# A minibinder for a Deinococci SCP2 domain

The binding site on this SCP2 sterol-binding domain-containing protein from Deinococci mixes leucines, phenylalanines and methionines with glutamines and backbone polar groups. Covering such a surface displaces water, so a binder must fit the greasy parts while leaving the polar ones with partners. All structures and outcomes here came from a predictive model, without experimental testing.

Target sequence: MTAKELLLRMPEALDATAAGATSAVVQYEISEPVHHVLAGGELQALEGRASEPDLTVTIADTDLVELFHGRLNPMTAFMSGRLKVGGDIALAQRLVGFFDQEAMTSWAPEAEAAEASA

Starting binder: NNFFNFSGGGKNFLGLMRLALIYVEIGLILKKVKSKEELEKEIKRVFKRQYPLLLRYFSPEIIEEQEKEAIKFFFKEFDKK

The two are predicted to dock like this:
Amino acid sequence: MTAKELLLRMPEALDATAAGATSAVVQYEISEPVHHVLAGGELQALEGRASEPDLTVTIADTDLVELFHGRLNPMTAFMSGRLKVGGDIALAQRLVGFFDQEAMTSWAPEAEAAEASA
Amino acid sequence: NNFFNFSGGGKNFLGLMRLALIYVEIGLILKKVKSKEELEKEIKRVFKRQYPLLLRYFSPEIIEEQEKEAIKFFFKEFDKK
């Protein structure tokens, strides 16, 4: 699954009850930029750039895929400048709580298979 | 559980993203602090504030370990100032 495909699929993992009335626009600066628009308990994933994002995430496509599969530690990515997050960091922390971890884990079967063989 | 492994990275994507965002916050604090003593105090304050959210993803032991790693990392970053 490509970085763009992962970001476009993230609405499937939204917990609408947890999101509540929160509004947010998140810009992802990957090779083909996309943005998320959260409003009214619904998340839209759109191609291109938002005019006034609340948050901007900058990361290479391959690094995003590696983060998602658990092969890149996000703290290491931040420390080396491979992951950059700008804007409303408190909002970013709230947004993390709006997604179903179990649903997102199912998108990375290769990492589970590697761990099982160990 | 094998799902979560800090030494080689883990599959707890959302928990790891919370930790990364804590590092982003500490990075902003680093620009303002004047001593390592002040930096350590601020790092501990951030981890204490985030503790209830981190417990959704990590054991208390892992959270304490990650706090120590953050202090170690940002002390090195402070020395580069």

The binder had 81 residues and lay against the site mainly through helix 1. Every substitution below is in the binder, and each variant was built on and compared with the baseline, the best design at that point.

## The start of helix 1 and its neighbours

Glycine 10 to asparagine, with methionine 17 to arginine, had a strongly negative predicted effect. The original residues had only grazed target Gly70 and Val96, respectively, yet the variant could not be placed reliably. A charge near nonpolar surface at position 17 may have been costly, though the substitutions were not separated.

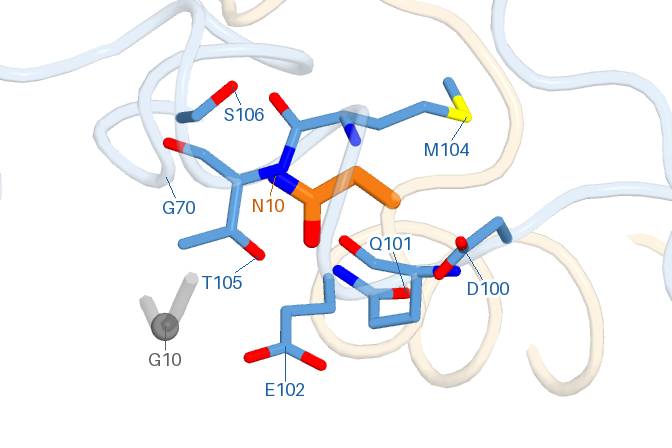
Glycine 10 to asparagine, overlaid on the earlier pose near target Gly70, Gln101 and Thr105, with the old side chain gray, the new one orange and target residues blue. Dashes in these pictures mark polar contacts in a single prediction; the text follows the consensus of the predictions, so the two can differ.

Glycine 10 to alanine and asparagine 12 to lysine were together about neutral in the prediction. Ala10 met target Thr105, while Lys12 gave up a faint contact with target Gln101. The binder shifted, and its Lys11 lost a backbone hydrogen bond to that glutamine, perhaps cancelling any gain. The baseline stayed.

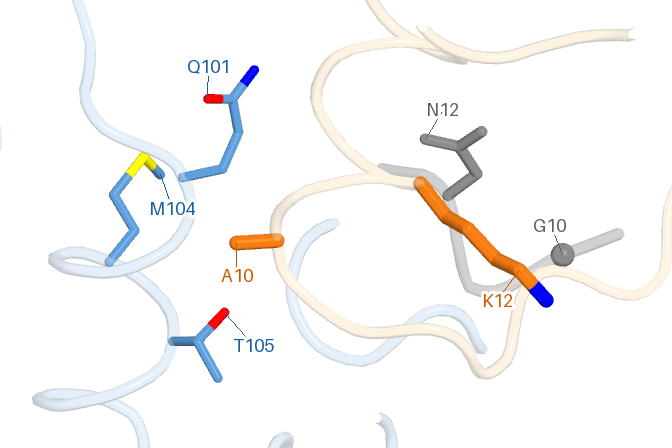
Glycine 10 to alanine and asparagine 12 to lysine near target Gln101, Met104 and Thr105, with the old binder overlaid on the new pose.

For leucine 16 to arginine, tyrosine 57 to serine and phenylalanine 73 to tyrosine, the predicted effect was positive, and this became the baseline. Leu16 had rested on target Pro74, whereas Arg16 hydrogen-bonded to the backbone of target Leu67 and Phe68. Arginine suits carbonyls exposed near a helix end, although its share of the gain was not isolated. Ser57 shed the tyrosine's weak contacts, and Tyr73 stayed against target Met79.

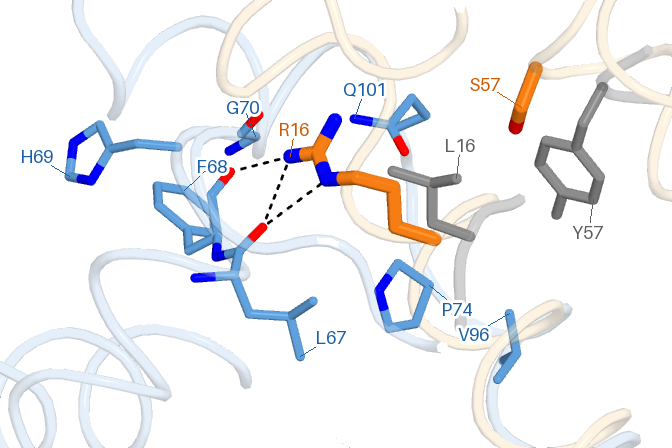
Leucine 16 to arginine and tyrosine 57 to serine, with target Leu67, Phe68, Pro74, Val96 and Gln101.

## The middle of helix 1

Combining leucine 14 to phenylalanine, leucine 21 to aspartate and tyrosine 23 to phenylalanine gave a large negative predicted effect. No dependable binding mode emerged. Leu14 had nestled among target Val96, Phe99, Gln101 and Met104, Leu21 against Val85, Ala92 and Gln93, and Tyr23 against Met75 and Phe78. Crowding at 14 or a buried carboxylate at 21 could explain the result.

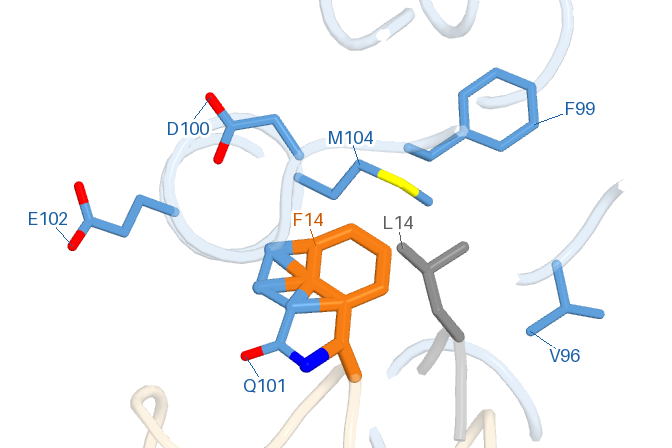
Leucine 14 to phenylalanine among target Val96, Phe99, Gln101 and Met104.

Leucine 21 to phenylalanine, with phenylalanine 74 to leucine, made little predicted difference and was not kept. Phe21 still covered target Val85 and Ala92 and reached Val96 instead of Gln93, suggesting room for a ring. Binder Arg18 lost its hydrogen bonding to target Gln93, and Leu74 dropped a marginal contact with target Phe78.

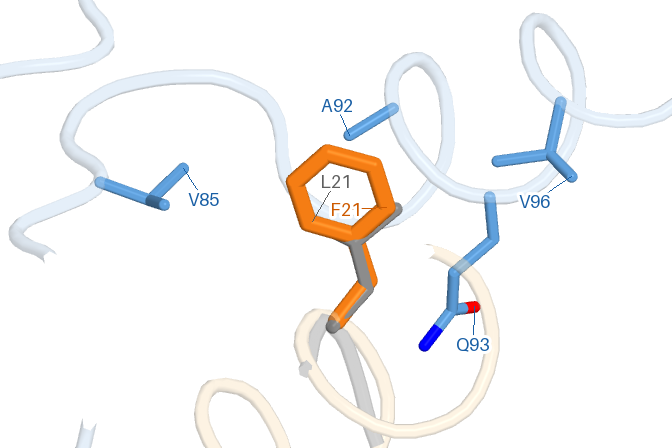
Leucine 21 to phenylalanine beside target Val85, Ala92, Gln93 and Val96.

Alanine 20 to isoleucine alone had a strongly positive predicted effect and was carried forward. Alanine had reached only target Pro74, while isoleucine also met Leu67 and Leu83, apparently filling a nonpolar hollow. Nearby, binder Phe13, Arg16 and Met17 gained contacts with target Leu64, Leu67 and Leu83, respectively. The closer fit seemingly outweighed hydrogen bonds lost by binder Gly10 and Arg18.

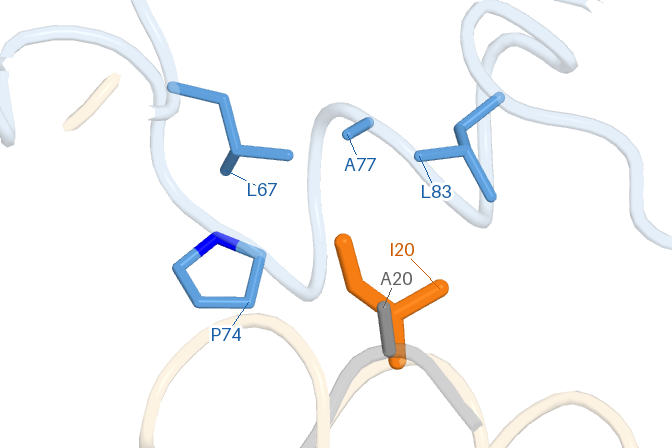
Alanine 20 to isoleucine among target Leu67, Pro74, Ala77 and Leu83.

The predicted effect of glycine 9 to histidine, leucine 14 to tryptophan and leucine 21 to tryptophan was sharply negative. The model found no convincing placement. Gly9, in a loop, had made no lasting contact, so suspicion fell on the tryptophans, either of which might have overfilled a space that accommodated leucine.

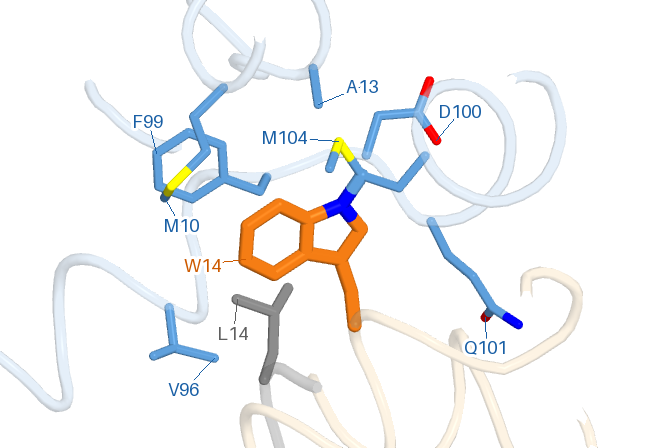
Leucine 14 to tryptophan near target Val96, Phe99, Gln101 and Met104.

## Around target Met75 and Gln93

Tyrosine 23 to glutamine, glutamate 25 to aspartate and glutamate 69 to asparagine together had a heavily negative predicted effect. The binder's position became uncertain. Tyr23 had covered target Pro74, Met75 and Phe78, Glu25 had hydrogen-bonded to target Gln93, and Glu69 had brushed Met75. Glutamine probably replaced the ring poorly, and the shorter aspartate may have lacked reach.

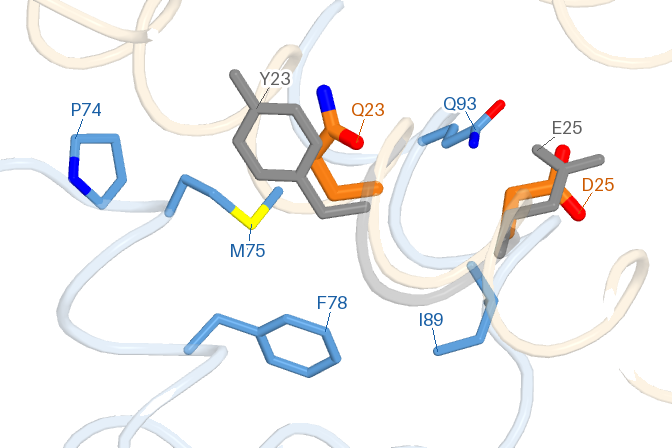
Tyrosine 23 to glutamine and glutamate 25 to aspartate, with target Pro74, Met75, Phe78 and Gln93.

With leucine 14 to methionine and tyrosine 23 to tryptophan, the predicted effect was very negative. Met14 kept the same target neighbours but lost the backbone hydrogen bond to Gln101. Trp23 traded target Pro74 for Met79, and binder Phe13 and Arg16 also lost contacts. Either substitution could have unsettled the helix's fit.

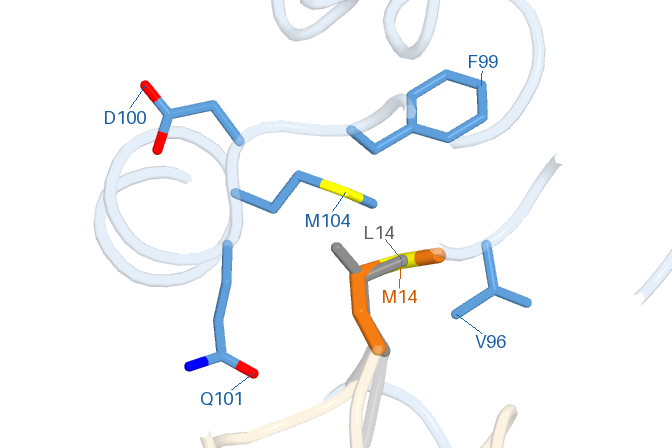
Leucine 14 to methionine among target Val96, Phe99, Gln101 and Met104.

A variant carrying asparagine 12 to lysine, alanine 70 to arginine and phenylalanine 74 to tyrosine showed a large negative predicted effect. Position 12 remained marginal. In helix 3, Arg70 pressed against target Met75, which alanine had only skimmed, and Tyr74 loosened from target Phe78. Binder Phe13 and Arg16 lost contacts too, suggesting that added bulk or polarity disturbed the wider interface.

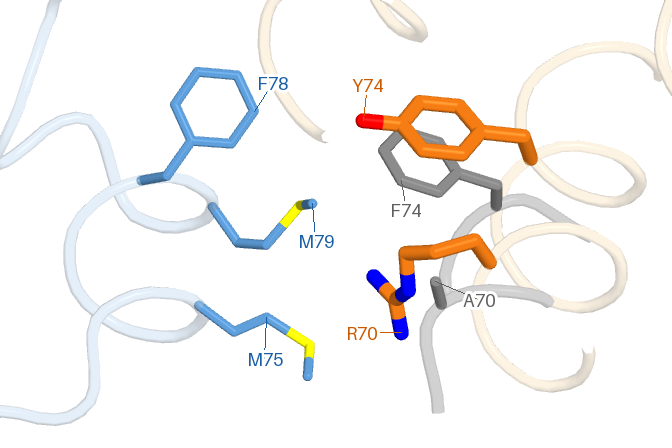
Phenylalanine 74 to tyrosine and alanine 70 to arginine beside target Met75, Phe78 and Met79.

Arginine 18 to leucine, paired with glutamate 69 to leucine, had a positive predicted effect, and both entered the baseline. Position 18 moved from target Val96 to Gln93, and Leu69 settled against target Met75, a more natural partner for leucine than for glutamate. Helix 2 also engaged, with binder Gln50 and Arg56 hydrogen-bonding to target Gln93 and Gln101, and Leu53 meeting target Gly97. Neither substitution was tested alone.

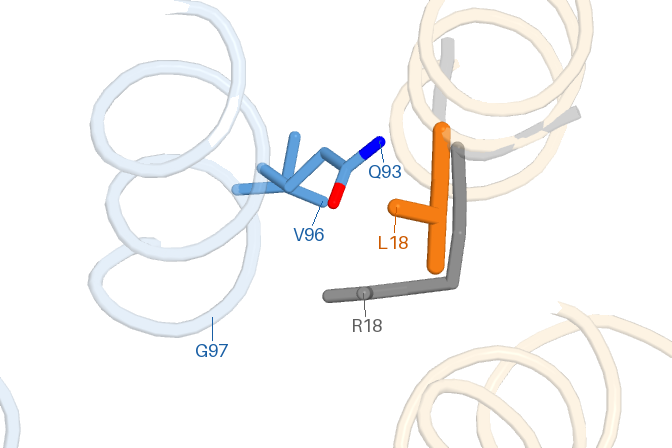
Arginine 18 to leucine near target Gln93, Val96 and Gly97.

## The inward face of helix 1

On its own, isoleucine 20 to lysine had a strongly negative predicted effect. Lysine touched the same target residues, Leu67, Pro74 and Leu83, but presumably brought an unpaired charge among them. Binder Arg16 also lost its hydrogen bonds to the target backbone. Keeping the same neighbours evidently did not make up for mismatched chemistry.

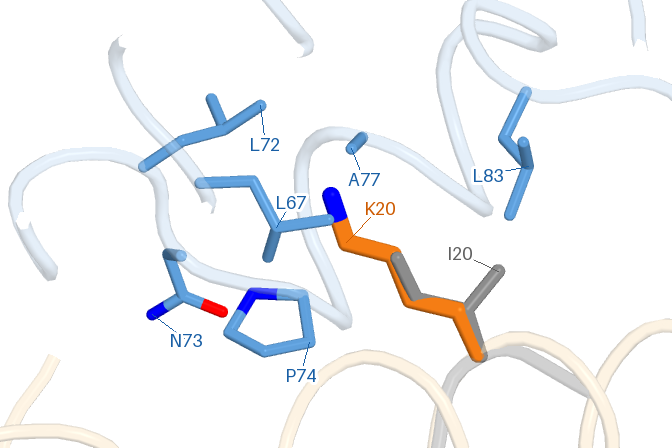
Isoleucine 20 to lysine among target Leu67, Pro74, Ala77 and Leu83.

Phenylalanine 13 to arginine, leucine 14 to methionine and methionine 17 to asparagine produced a steeply negative predicted effect. No trustworthy complex was obtained. Phe13 had sat among target Leu64, Leu67, Phe68 and Met104, and Met17 against Leu67 and Leu83. Polar replacements would probably lose water there with little in return, and the change at Leu14 may have contributed.

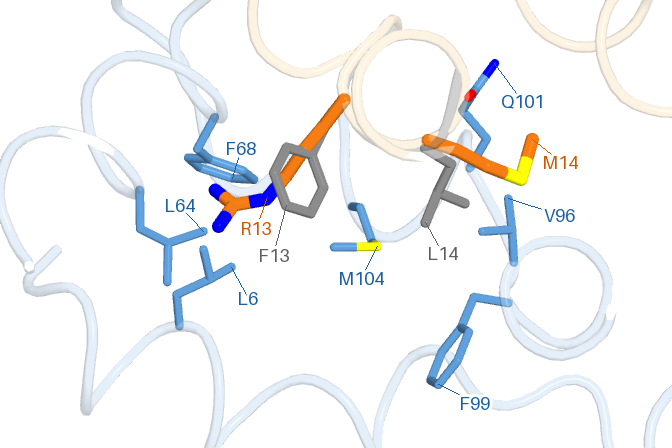
Phenylalanine 13 to arginine and leucine 14 to methionine, overlaid on the earlier pose near target Leu64, Phe68, Phe99 and Met104.

When phenylalanine 13 to glutamine, leucine 14 to lysine and leucine 21 to glutamate were combined, the predicted effect was severely negative. The model could not settle on an arrangement. Each substitution put a polar or charged group where a hydrophobic side chain had covered the target, from Phe68 through Phe99 to Val85, so the blame could not be narrowed.

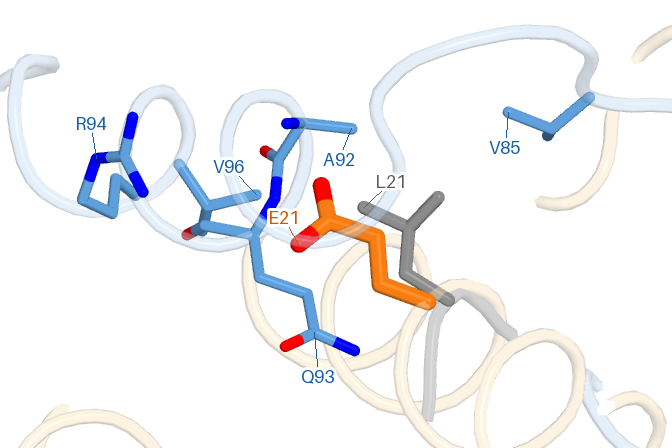
Leucine 21 to glutamate, overlaid on the earlier pose beside target Val85, Ala92, Gln93 and Val96.

## The leading loop and the flanks of helix 1

Phenylalanine 6 to valine, serine 7 to phenylalanine and tyrosine 23 to tryptophan had a strongly negative predicted effect. Val6 left target Pro74, and Phe7 took over that contact and added Met75. Trp23 retained only target Met75, losing Pro74 and Phe78, while binder Phe13, Arg16 and Met17 also lost contacts. The larger ring may have fitted poorly, though it was never tested alone.

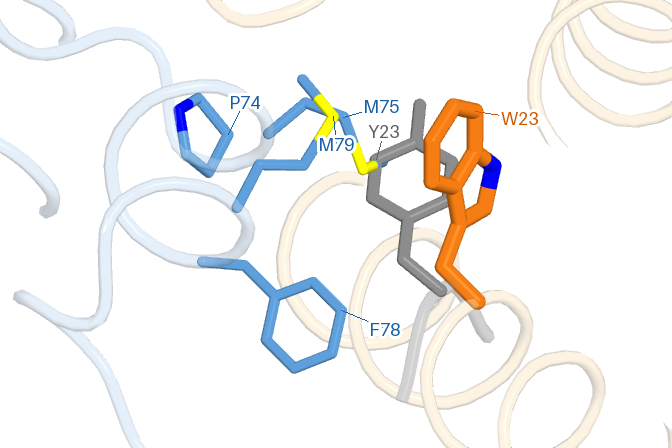
Tyrosine 23 to tryptophan beside target Pro74, Met75, Phe78 and Met79.

The predicted effect was close to nil for lysine 11 to arginine, methionine 17 to phenylalanine and tyrosine 23 to phenylalanine, so the baseline stood. Arg11 preserved the backbone hydrogen bonds to target Gln101 and Thr105, and Phe17 added target Val57 to Leu67 and Leu83. Phe23 kept the tyrosine's contacts, suggesting that the ring mattered more than the hydroxyl. Lost hydrogen bonds from binder Arg16 and Arg56 may have offset any gain.

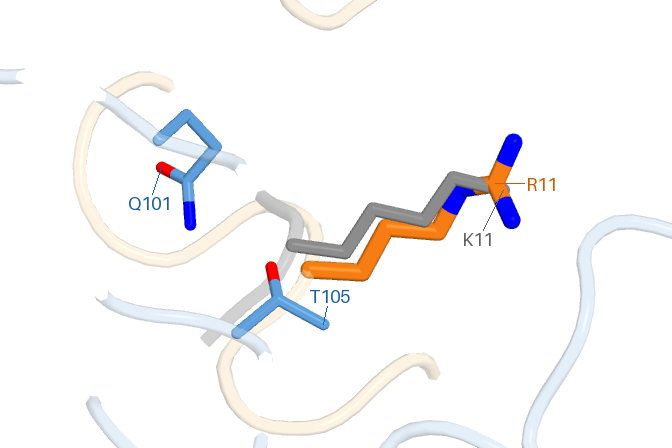
Lysine 11 to arginine next to target Gln101 and Thr105.

Phenylalanine 6 to asparagine had no appreciable predicted effect and was not adopted. The loop residue left target Pro74 and only brushed Ala118, at the end of the target chain. Its contact appeared dispensable, perhaps because helix 1 already covered the proline.

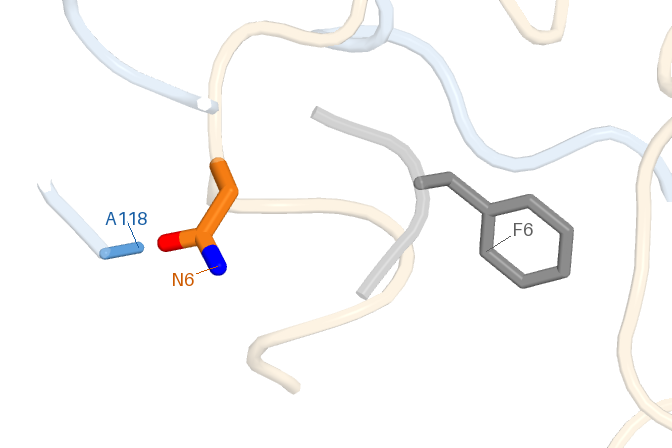
Phenylalanine 6 to asparagine near target Ala118, with the old binder overlaid on the new pose.

For tyrosine 23 to arginine alone, the predicted effect was large and negative. Arginine kept target Met75 but lost Pro74 and Phe78. The binder shifted, and its Phe13 slipped off target Leu64. A flexible, charged chain apparently could not cover this patch as the flat ring had.

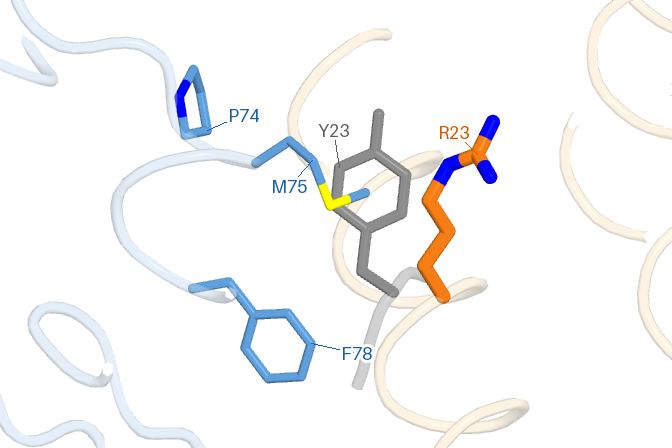
Tyrosine 23 to arginine beside target Pro74, Met75 and Phe78.

## The whole interface

The best design carried Arg16, Leu18, Ile20, Ser57, Leu69 and Tyr73. Its interface was confidently modelled, and the predicted effect relative to the start was strongly positive.

Final binder: NNFFNFSGGGKNFLGRMLLILIYVEIGLILKKVKSKEELEKEIKRVFKRQYPLLLRSFSPEIIEEQEKLAIKYFFKEFDKK

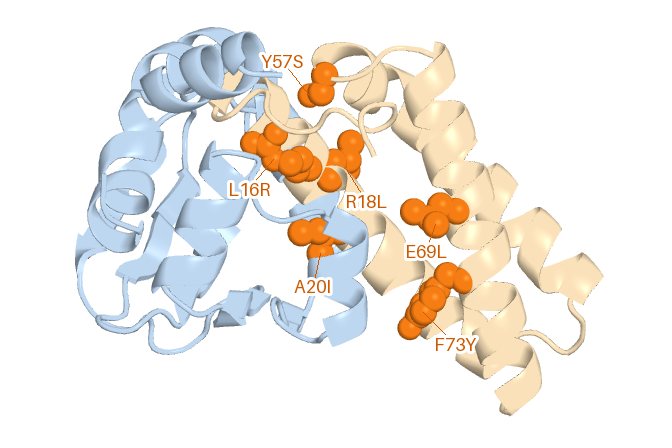
The final complex, with the target pale blue, the binder pale orange and side chains that differ from the start as orange spheres.

The predictions favored a hydrophobic face on helix 1, formed by binder Phe13, Leu14, Met17, Ile20, Leu21 and Val24. The clearest preferences were isoleucine over alanine or lysine at 20, against target Leu67, Pro74 and Leu83, and tyrosine over arginine at 23, against target Pro74, Met75 and Phe78. Phenylalanine appeared tolerable at 17, 21 and 23. Every variant replacing Leu14 fared much worse, though always alongside other substitutions.

Around that face, the favored designs had Arg16 bonding to the target backbone at Leu67 and Phe68, leucines at 18 and 69, and polar helix 2 residues reaching target Gln93 and Gln101. Binder position 6 seemed permissive. The predictions argued against charged or polar side chains on the hydrophobic face and, less certainly, against tryptophan at 14, 21 or 23.